A minibinder for an HxlR-family transcriptional regulator

Our target is a transcriptional regulator of the HxlR family from Halobacteria, and the sequence here may be one domain of it.
Target sequence: MSSTESRLTHGWNGTVAHPQASLISMTDLFGRKWCPVVLYRVLRDGPMGFSELKRDIDGISGKMLTESLDTLETGYGLVERSVVSDRPFRVTYEPTERGESLDPLLGEMLDWATEHMDPEVA
Starting binder sequence: MSIAERIRAIAQYVRNNAGDNDDFAYLYMIVDGLGLYRQEKGTLPPEYVEEVIAFTKEVIERMKALGDERRTKVAEEVLAGLQEILAELRQ

A model of the two together, with the target as the first chain:
Amino acid sequence: MSSTESRLTHGWNGTVAHPQASLISMTDLFGRKWCPVVLYRVLRDGPMGFSELKRDIDGISGKMLTESLDTLETGYGLVERSVVSDRPFRVTYEPTERGESLDPLLGEMLDWATEHMDPEVA
Amino acid sequence: MSIAERIRAIAQYVRNNAGDNDDFAYLYMIVDGLGLYRQEKGTLPPEYVEEVIAFTKEVIERMKALGDERRTKVAEEVLAGLQEILAELRQ
Repeated sequence: MSSTESRLTHGWNGTVAHPQASLISMTDLFGRKWCPVVLYRVLRDGPMGFSELKRDIDGISGKMLTESLDTLETGYGLVERSVVSDRPFRVTYEPTERGESLDPLLGEMLDWATEHMDPEVA
Repeated sequence: MSIAERIRAIAQYVRNNAGDNDDFAYLYMIVDGLGLYRQEKGTLPPEYVEEVIAFTKEVIERMKALGDERRTKVAEEVLAGLQEILAELRQ
């Protein structure tokens, strides 16, 4: 009788060493209202500038976008800024390799939510 | 401090002092972007600084029209800092 997770992880294609701590860590990112939304846009439509993101994400304030981008970039390393050349001067965001690795997870979360939840426009 | 560091300090001043306002969110991002450009390229075309100065002046006028004295002062500090940077780039 080795551990309690063998029954719980059967459907996950393997075992997870620290399932509770891992889930709590994911909640730190996905429990923030705007970070998953901003990450999704950058993954799907990047490279994107600040003005494009602000325009495309309904209901986000400039301050919340700034904080979300900082969290994603500096806090989690999921997006990075690039300086776009000459005319006009602007900065864009695009996913890092680490950020791209979350794309399949986001896809599965969206599929599940579409199937089993009734998302509302806030 | 290097030119890049001084520019990024100006951007941080905006972020720390202007609160939740869309003009200042954009101003923070674009000023910080000038610093990033300088850091990455080793140069900074003066016309980019001039573009950001022009936007900063527009923000000043909008904050004055609203009677927002605190935000007016924040934008005026940014303007002064960027004008010093521009003057240095033209040496």
Everything I describe, the structures as much as the effects of the mutations, was computed from models and interface scoring, and none of it was measured in an experiment.

The first round put phenylalanine in place of Leu36, on the binder's second helix. Carrying this mutation, the binder was predicted to be a stronger one than the starting design. Leu36 had rested against the target's strand residues Arg81 and Val83, and Phe36 covered the same pair. The larger aromatic side chain probably suited this patch better, since a flat ring can lie well against both an arginine and a valine. Phe36 became part of the parent sequence.

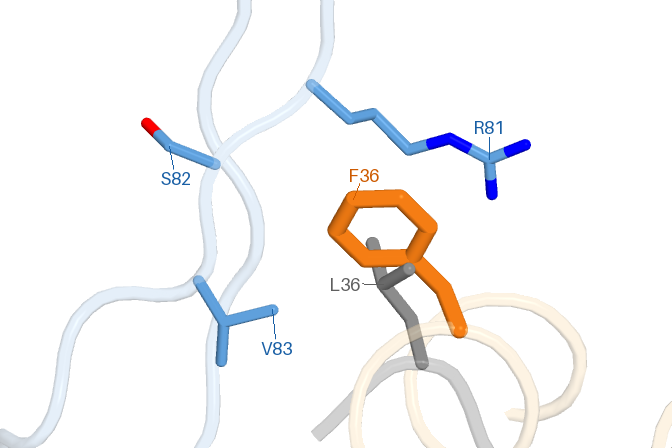
Phenylalanine in place of Leu36, with the old side chain in gray, the new one in orange, and the target's Arg81, Ser82 and Val83 in blue. The close-ups each come from a single predicted structure, whose polar contacts are dashed; the description keeps to bonds found in a majority of the models.

Next came histidine in place of Met29, also on helix 2. With this mutation, the complex was predicted to form about as readily as with the parent sequence, so Met29 stayed. Methionine had lain against the target's Phe50, Thr66 and Tyr93. Histidine kept Phe50 and Thr66, added a hydrogen bond to Thr66, and lost Tyr93. Perhaps the new polar contact and the lost greasy one roughly cancelled.

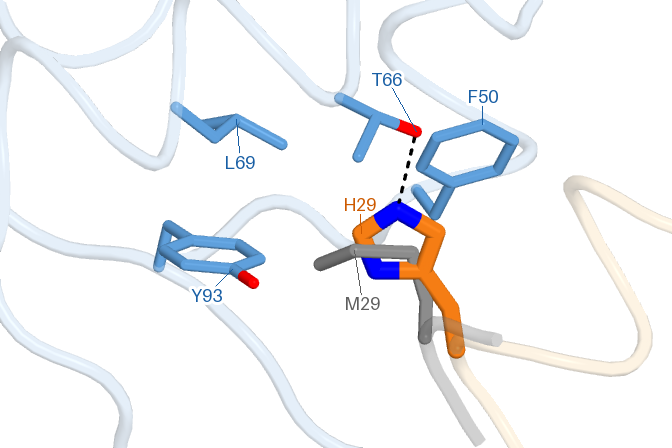
Histidine in place of Met29, shown with the target's Phe50, Thr66, Leu69 and Tyr93.

The following round placed glutamine in place of Leu34, on the same helix. Its predicted effect on binding was strongly detrimental, and the parent sequence kept its leucine. Leu34 sat against Phe89, in a loop of the target. Gln34 still touched that phenylalanine, but the binder's neighboring Tyr37 lost its own contact with it. The likely reason is polarity: an amide is a poor partner for an aromatic ring that a leucine had been covering.

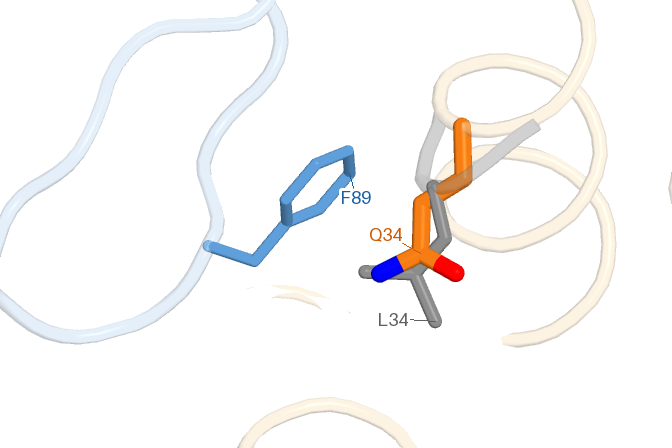
Glutamine in place of Leu34, shown with the target's Phe89.

We then moved to the loop before helix 2, with valine in place of Gly19. The interface was predicted to be about as stable as before, and the glycine was kept. Gly19 had made only slight contact with the target's Lys63, whereas Val19 lay against both Lys63 and Thr66. Elsewhere, the binder's Tyr48 picked up contacts with Asp86 and Arg87, while Asp20 lost Lys63 and Met29 lost Thr66. The gains were probably offset by those losses.

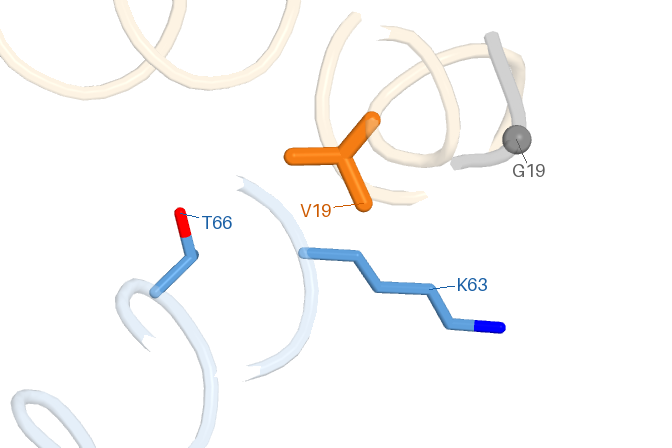
Valine in place of Gly19, with the old binder laid onto the new pose and the target's Lys63 and Thr66 drawn.

Back on helix 2, the next round tried tyrosine in place of Ile30. Introducing it was predicted to leave the affinity for the target about the same, and the isoleucine stayed. Ile30 had only grazed the target's Phe89, and Tyr30 did little more, brushing Ser51 and Phe89. Extra size seems to have bought little here, presumably because the side chain never settled firmly against the target.

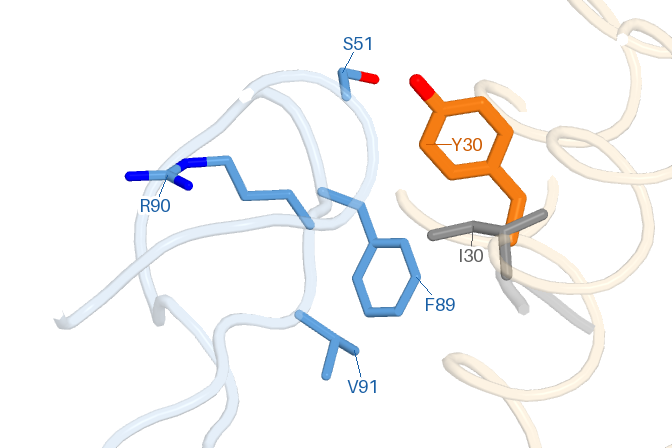
Tyrosine in place of Ile30, shown with the target's Ser51, Phe89, Arg90 and Val91.

Another round put threonine in place of Asp22, near the start of helix 2. The prediction was that this left the binder holding the target less tightly than the parent sequence did, so the aspartate remained. Asp22 had formed a salt bridge with the target's Lys54 and a hydrogen bond to the backbone of Gly62. Thr22 kept only faint contact with either. Threonine carries no charge, so it could not replace the salt bridge, which probably accounts for much of the loss.

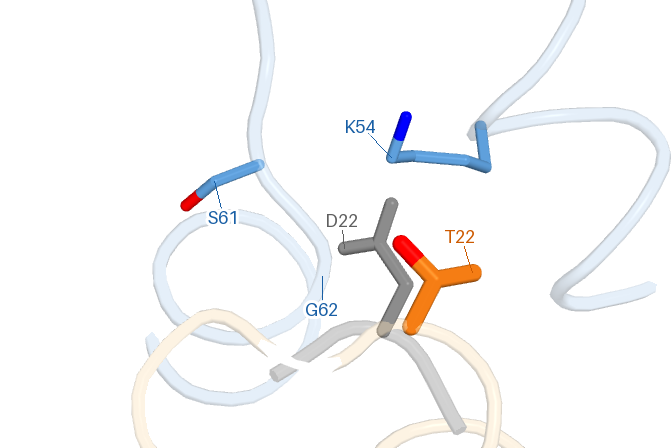
Threonine in place of Asp22, shown with the target's Lys54, Ser61 and Gly62.

Then position 29 came up again, this time with aspartate in place of Met29. Carrying this mutation, the binder was predicted to be a far weaker one than the parent sequence, which was left unchanged. Asp29 did find polar partners, with hydrogen bonds to Ser51 and to the backbone of Phe50 and Ser51. But the binder shifted on the target, contact with Thr66 and Tyr93 went, and Asp22 lost both its salt bridge with Lys54 and its hydrogen bond to Gly62. Asp20 took up a salt bridge with Lys54 instead. A small charged group was probably a poor substitute for methionine's greasy surface.

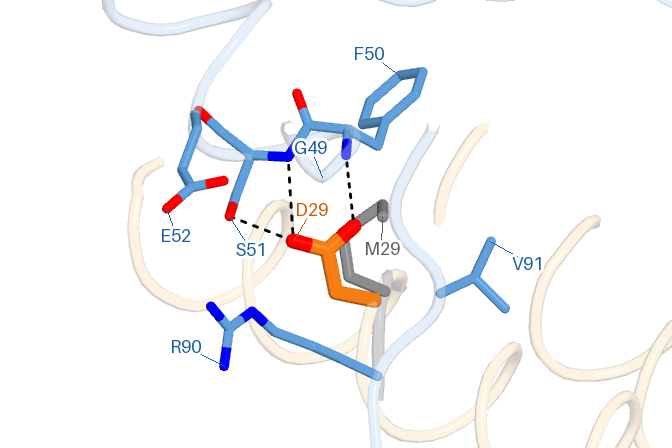
Aspartate in place of Met29, with the old binder laid onto the new pose and the target's Gly49, Phe50, Ser51, Glu52, Arg90 and Val91 drawn.

The next mutation was tyrosine in place of Ala25, one turn along helix 2 from Asp22. With it, the complex was predicted to form more readily than with the parent sequence. Ala25 had reached only Gly62. Tyr25 lay across Phe50, Gly62, Lys63 and Thr66, on the target's helices. The small alanine had probably left surface uncovered that a large aromatic side chain could use. Tyr25 joined Phe36 in the parent sequence.

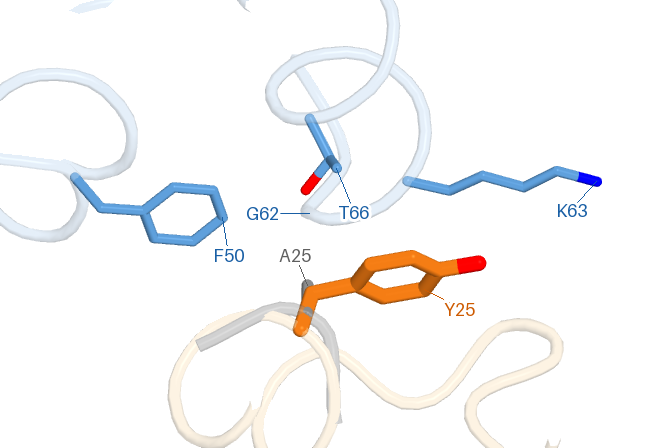
Tyrosine in place of Ala25, shown with the target's Phe50, Gly62, Lys63 and Thr66.

Right beside it, the following round put phenylalanine in place of Tyr26. Its predicted effect on binding was neutral, and Tyr26 was retained. Both side chains rested against the target's Phe50, and the mutation removed nothing but a hydroxyl group. The ring is probably what counts at this position, with the hydroxyl adding little.

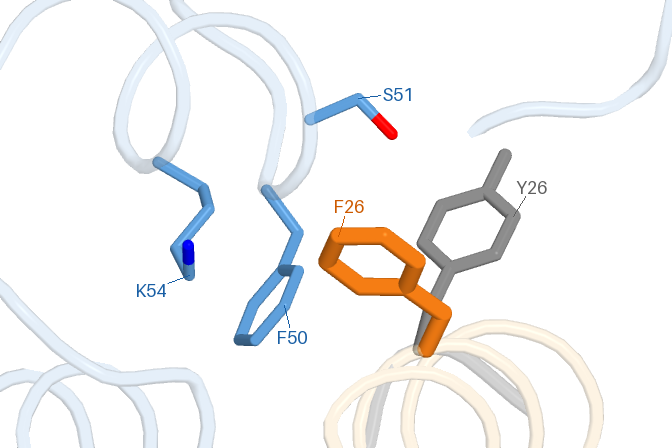
Phenylalanine in place of Tyr26, shown with the target's Phe50, Ser51 and Lys54.

On helix 3, aspartate was tried in place of Glu47. The interface was predicted to be about as stable as with the parent sequence, and the glutamate stayed. Glu47 had lain against Arg87, in the target's loop, while the shorter Asp47 formed a salt bridge with it. Both residues are acidic, so either should suit an arginine. The modelled salt bridge brought no visible benefit, and the contacts alone do not say why.

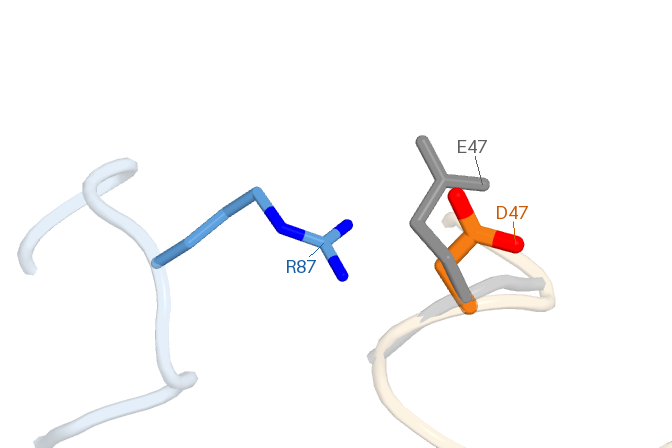
Aspartate in place of Glu47, shown with the target's Arg87.

Histidine in place of Met29 now returned, on a parent sequence that carried Tyr25 as well as Phe36. Introducing it this time was predicted to raise the affinity for the target. As before, His29 kept Phe50 and Thr66 and added a hydrogen bond to Thr66. Alongside this, Tyr26 gained contact with Lys54, and Ile30 with Phe89. The same mutation had been neutral before Tyr25 was present, so its value probably depends on its surroundings, though the contacts do not show exactly how. His29 entered the parent sequence.

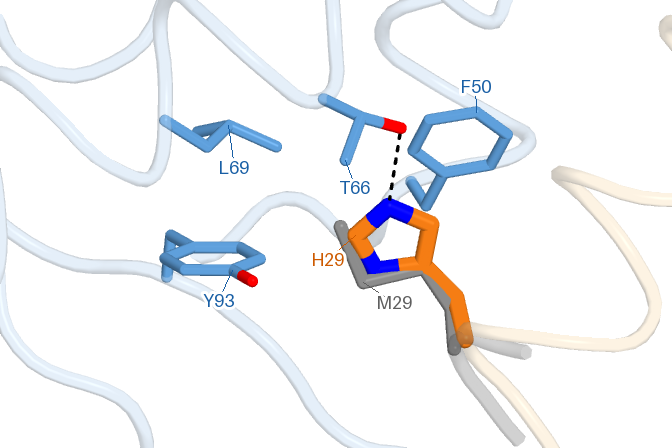
Histidine in place of Met29, shown with the target's Phe50, Thr66, Leu69 and Tyr93.

Position 22 was then revisited, with phenylalanine in place of Asp22. This probably left the binder holding the target less tightly, by the same kind of prediction, and the aspartate was kept. Phe22 lay against Phe50 and Lys54, but the salt bridge with Lys54 and the hydrogen bond to the backbone of Gly62 were gone. Threonine had failed to replace these too. A greasy ring does not seem to make up for a lost negative charge beside a lysine.

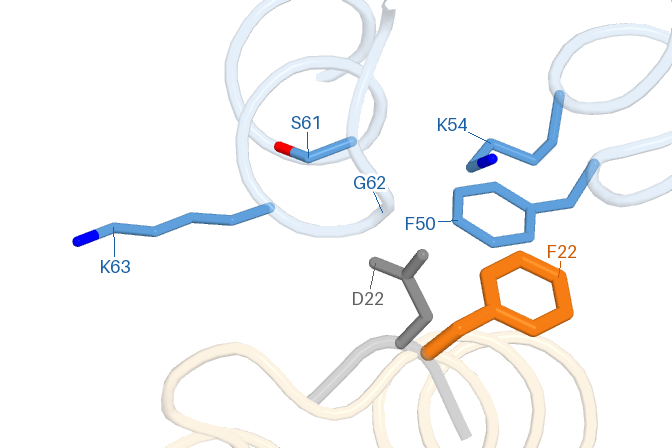
Phenylalanine in place of Asp22, shown with the target's Phe50, Lys54, Ser61, Gly62 and Lys63.

The next round put tyrosine in place of His29. Carrying it, the binder was predicted to be weaker than the parent sequence, so His29 stayed. Tyr29 actually touched more of the target, adding Leu69 and Tyr93 to Phe50 and Thr66. What it lacked was histidine's hydrogen bond to Thr66. That loss may explain the result, and it warns us that broader contact is not automatically better.

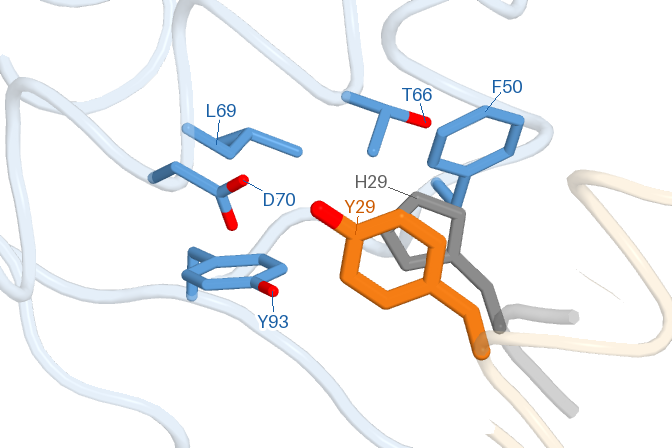
Tyrosine in place of His29, shown with the target's Phe50, Thr66, Leu69, Asp70 and Tyr93.

After that came phenylalanine in place of Tyr25. The complex was predicted to form about as readily as before, and Tyr25 was kept. Phe25 lay against exactly the same residues: Phe50, Gly62, Lys63 and Thr66. As at position 26, the aromatic ring probably does the work, and the hydroxyl seems dispensable.

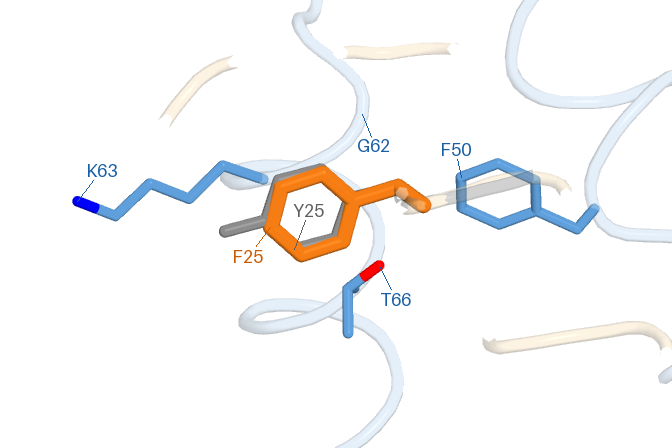
Phenylalanine in place of Tyr25, shown with the target's Phe50, Gly62, Lys63 and Thr66.

Helix 3 was tested once more, with arginine in place of Glu51. The predicted effect on binding was neutral, and the glutamate remained. This is a puzzling one. Glu51 had formed a salt bridge with the target's Arg87 and a hydrogen bond to the backbone of Phe89, while also touching Pro88. Arg51 kept only Pro88, and it reversed the charge near an arginine. The contacts would suggest a loss, and they do not explain why none was predicted.

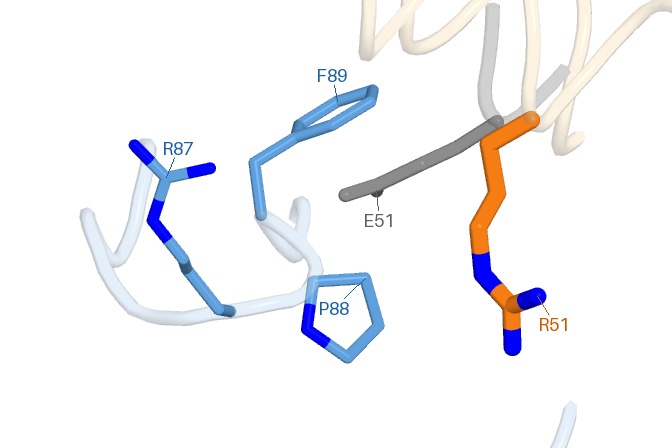
Arginine in place of Glu51, shown with the target's Arg87, Pro88 and Phe89.

Arginine was also tried in place of Tyr25. The interface was predicted to be much less stable than that of the parent sequence, which kept its tyrosine. Arg25 still reached Phe50, Gly62 and Lys63, but not Thr66, and the neighboring Tyr26 lost Ser51 and Lys54. Arginine offers no aromatic ring, and it sets a positive charge next to the target's Lys63, which probably repels it.

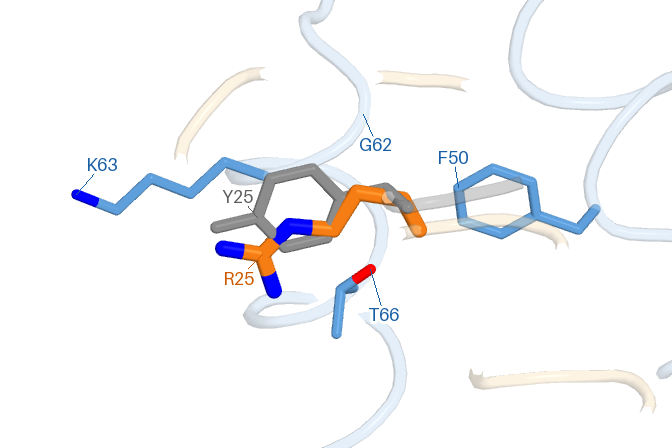
Arginine in place of Tyr25, shown with the target's Phe50, Gly62, Lys63 and Thr66.

One further round placed phenylalanine in place of His29. Introducing it was predicted to lower the affinity for the target, and His29 was retained. Like tyrosine, Phe29 reached Leu69 and Tyr93 as well as Phe50 and Thr66, and like tyrosine it gave up the hydrogen bond to Thr66. Tyr26 also lost Lys54. The missing polar contact is again a plausible cause.

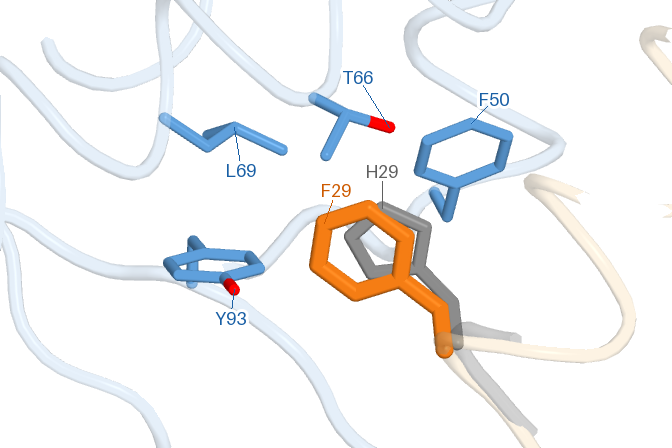
Phenylalanine in place of His29, shown with the target's Phe50, Thr66, Leu69 and Tyr93.

That was the end of the run, and the best design overall was the parent sequence as it then stood, with Phe36, Tyr25 and His29. It was predicted to be a far stronger binder than the starting design, and its modelled interface was a confident one.
Final binder sequence: MSIAERIRAIAQYVRNNAGDNDDFYYLYHIVDGLGFYRQEKGTLPPEYVEEVIAFTKEVIERMKALGDERRTKVAEEVLAGLQEILAELRQ

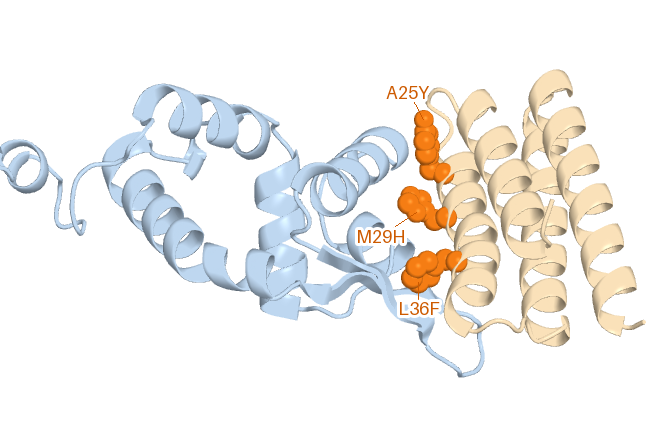
The whole final complex, with the target in pale blue, the binder in pale orange, and the side chains that differ from the start as orange spheres.

So what does this target want from a binder? The predictions favor a second helix that carries most of the interface. At position 25 they favor a flat aromatic side chain over the target's Phe50, Gly62, Lys63 and Thr66. Tyrosine and phenylalanine served equally well, alanine was too small, and arginine was to be avoided beside Lys63. Position 26 also appears to need only its ring.

At position 22 they favor an acidic side chain to pair with Lys54, as neither threonine nor phenylalanine could stand in for aspartate. At position 34 they favor a greasy side chain against Phe89, and glutamine was costly. At position 36, phenylalanine was preferred to leucine against Arg81 and Val83.

Position 29 calls for more care. Histidine, touching Phe50 and hydrogen-bonding to Thr66, was favored once Tyr25 was in place, but not before. Larger aromatic side chains did worse than histidine there, and aspartate did badly in place of the original methionine.

Finally, positions 19, 30, 47 and 51 tolerated the mutations tried, so contacts gained or lost there were weak guides to the outcome. The predictions favor keeping the acid at 22 and the greasy and aromatic surface of helix 2 before spending effort on those edges.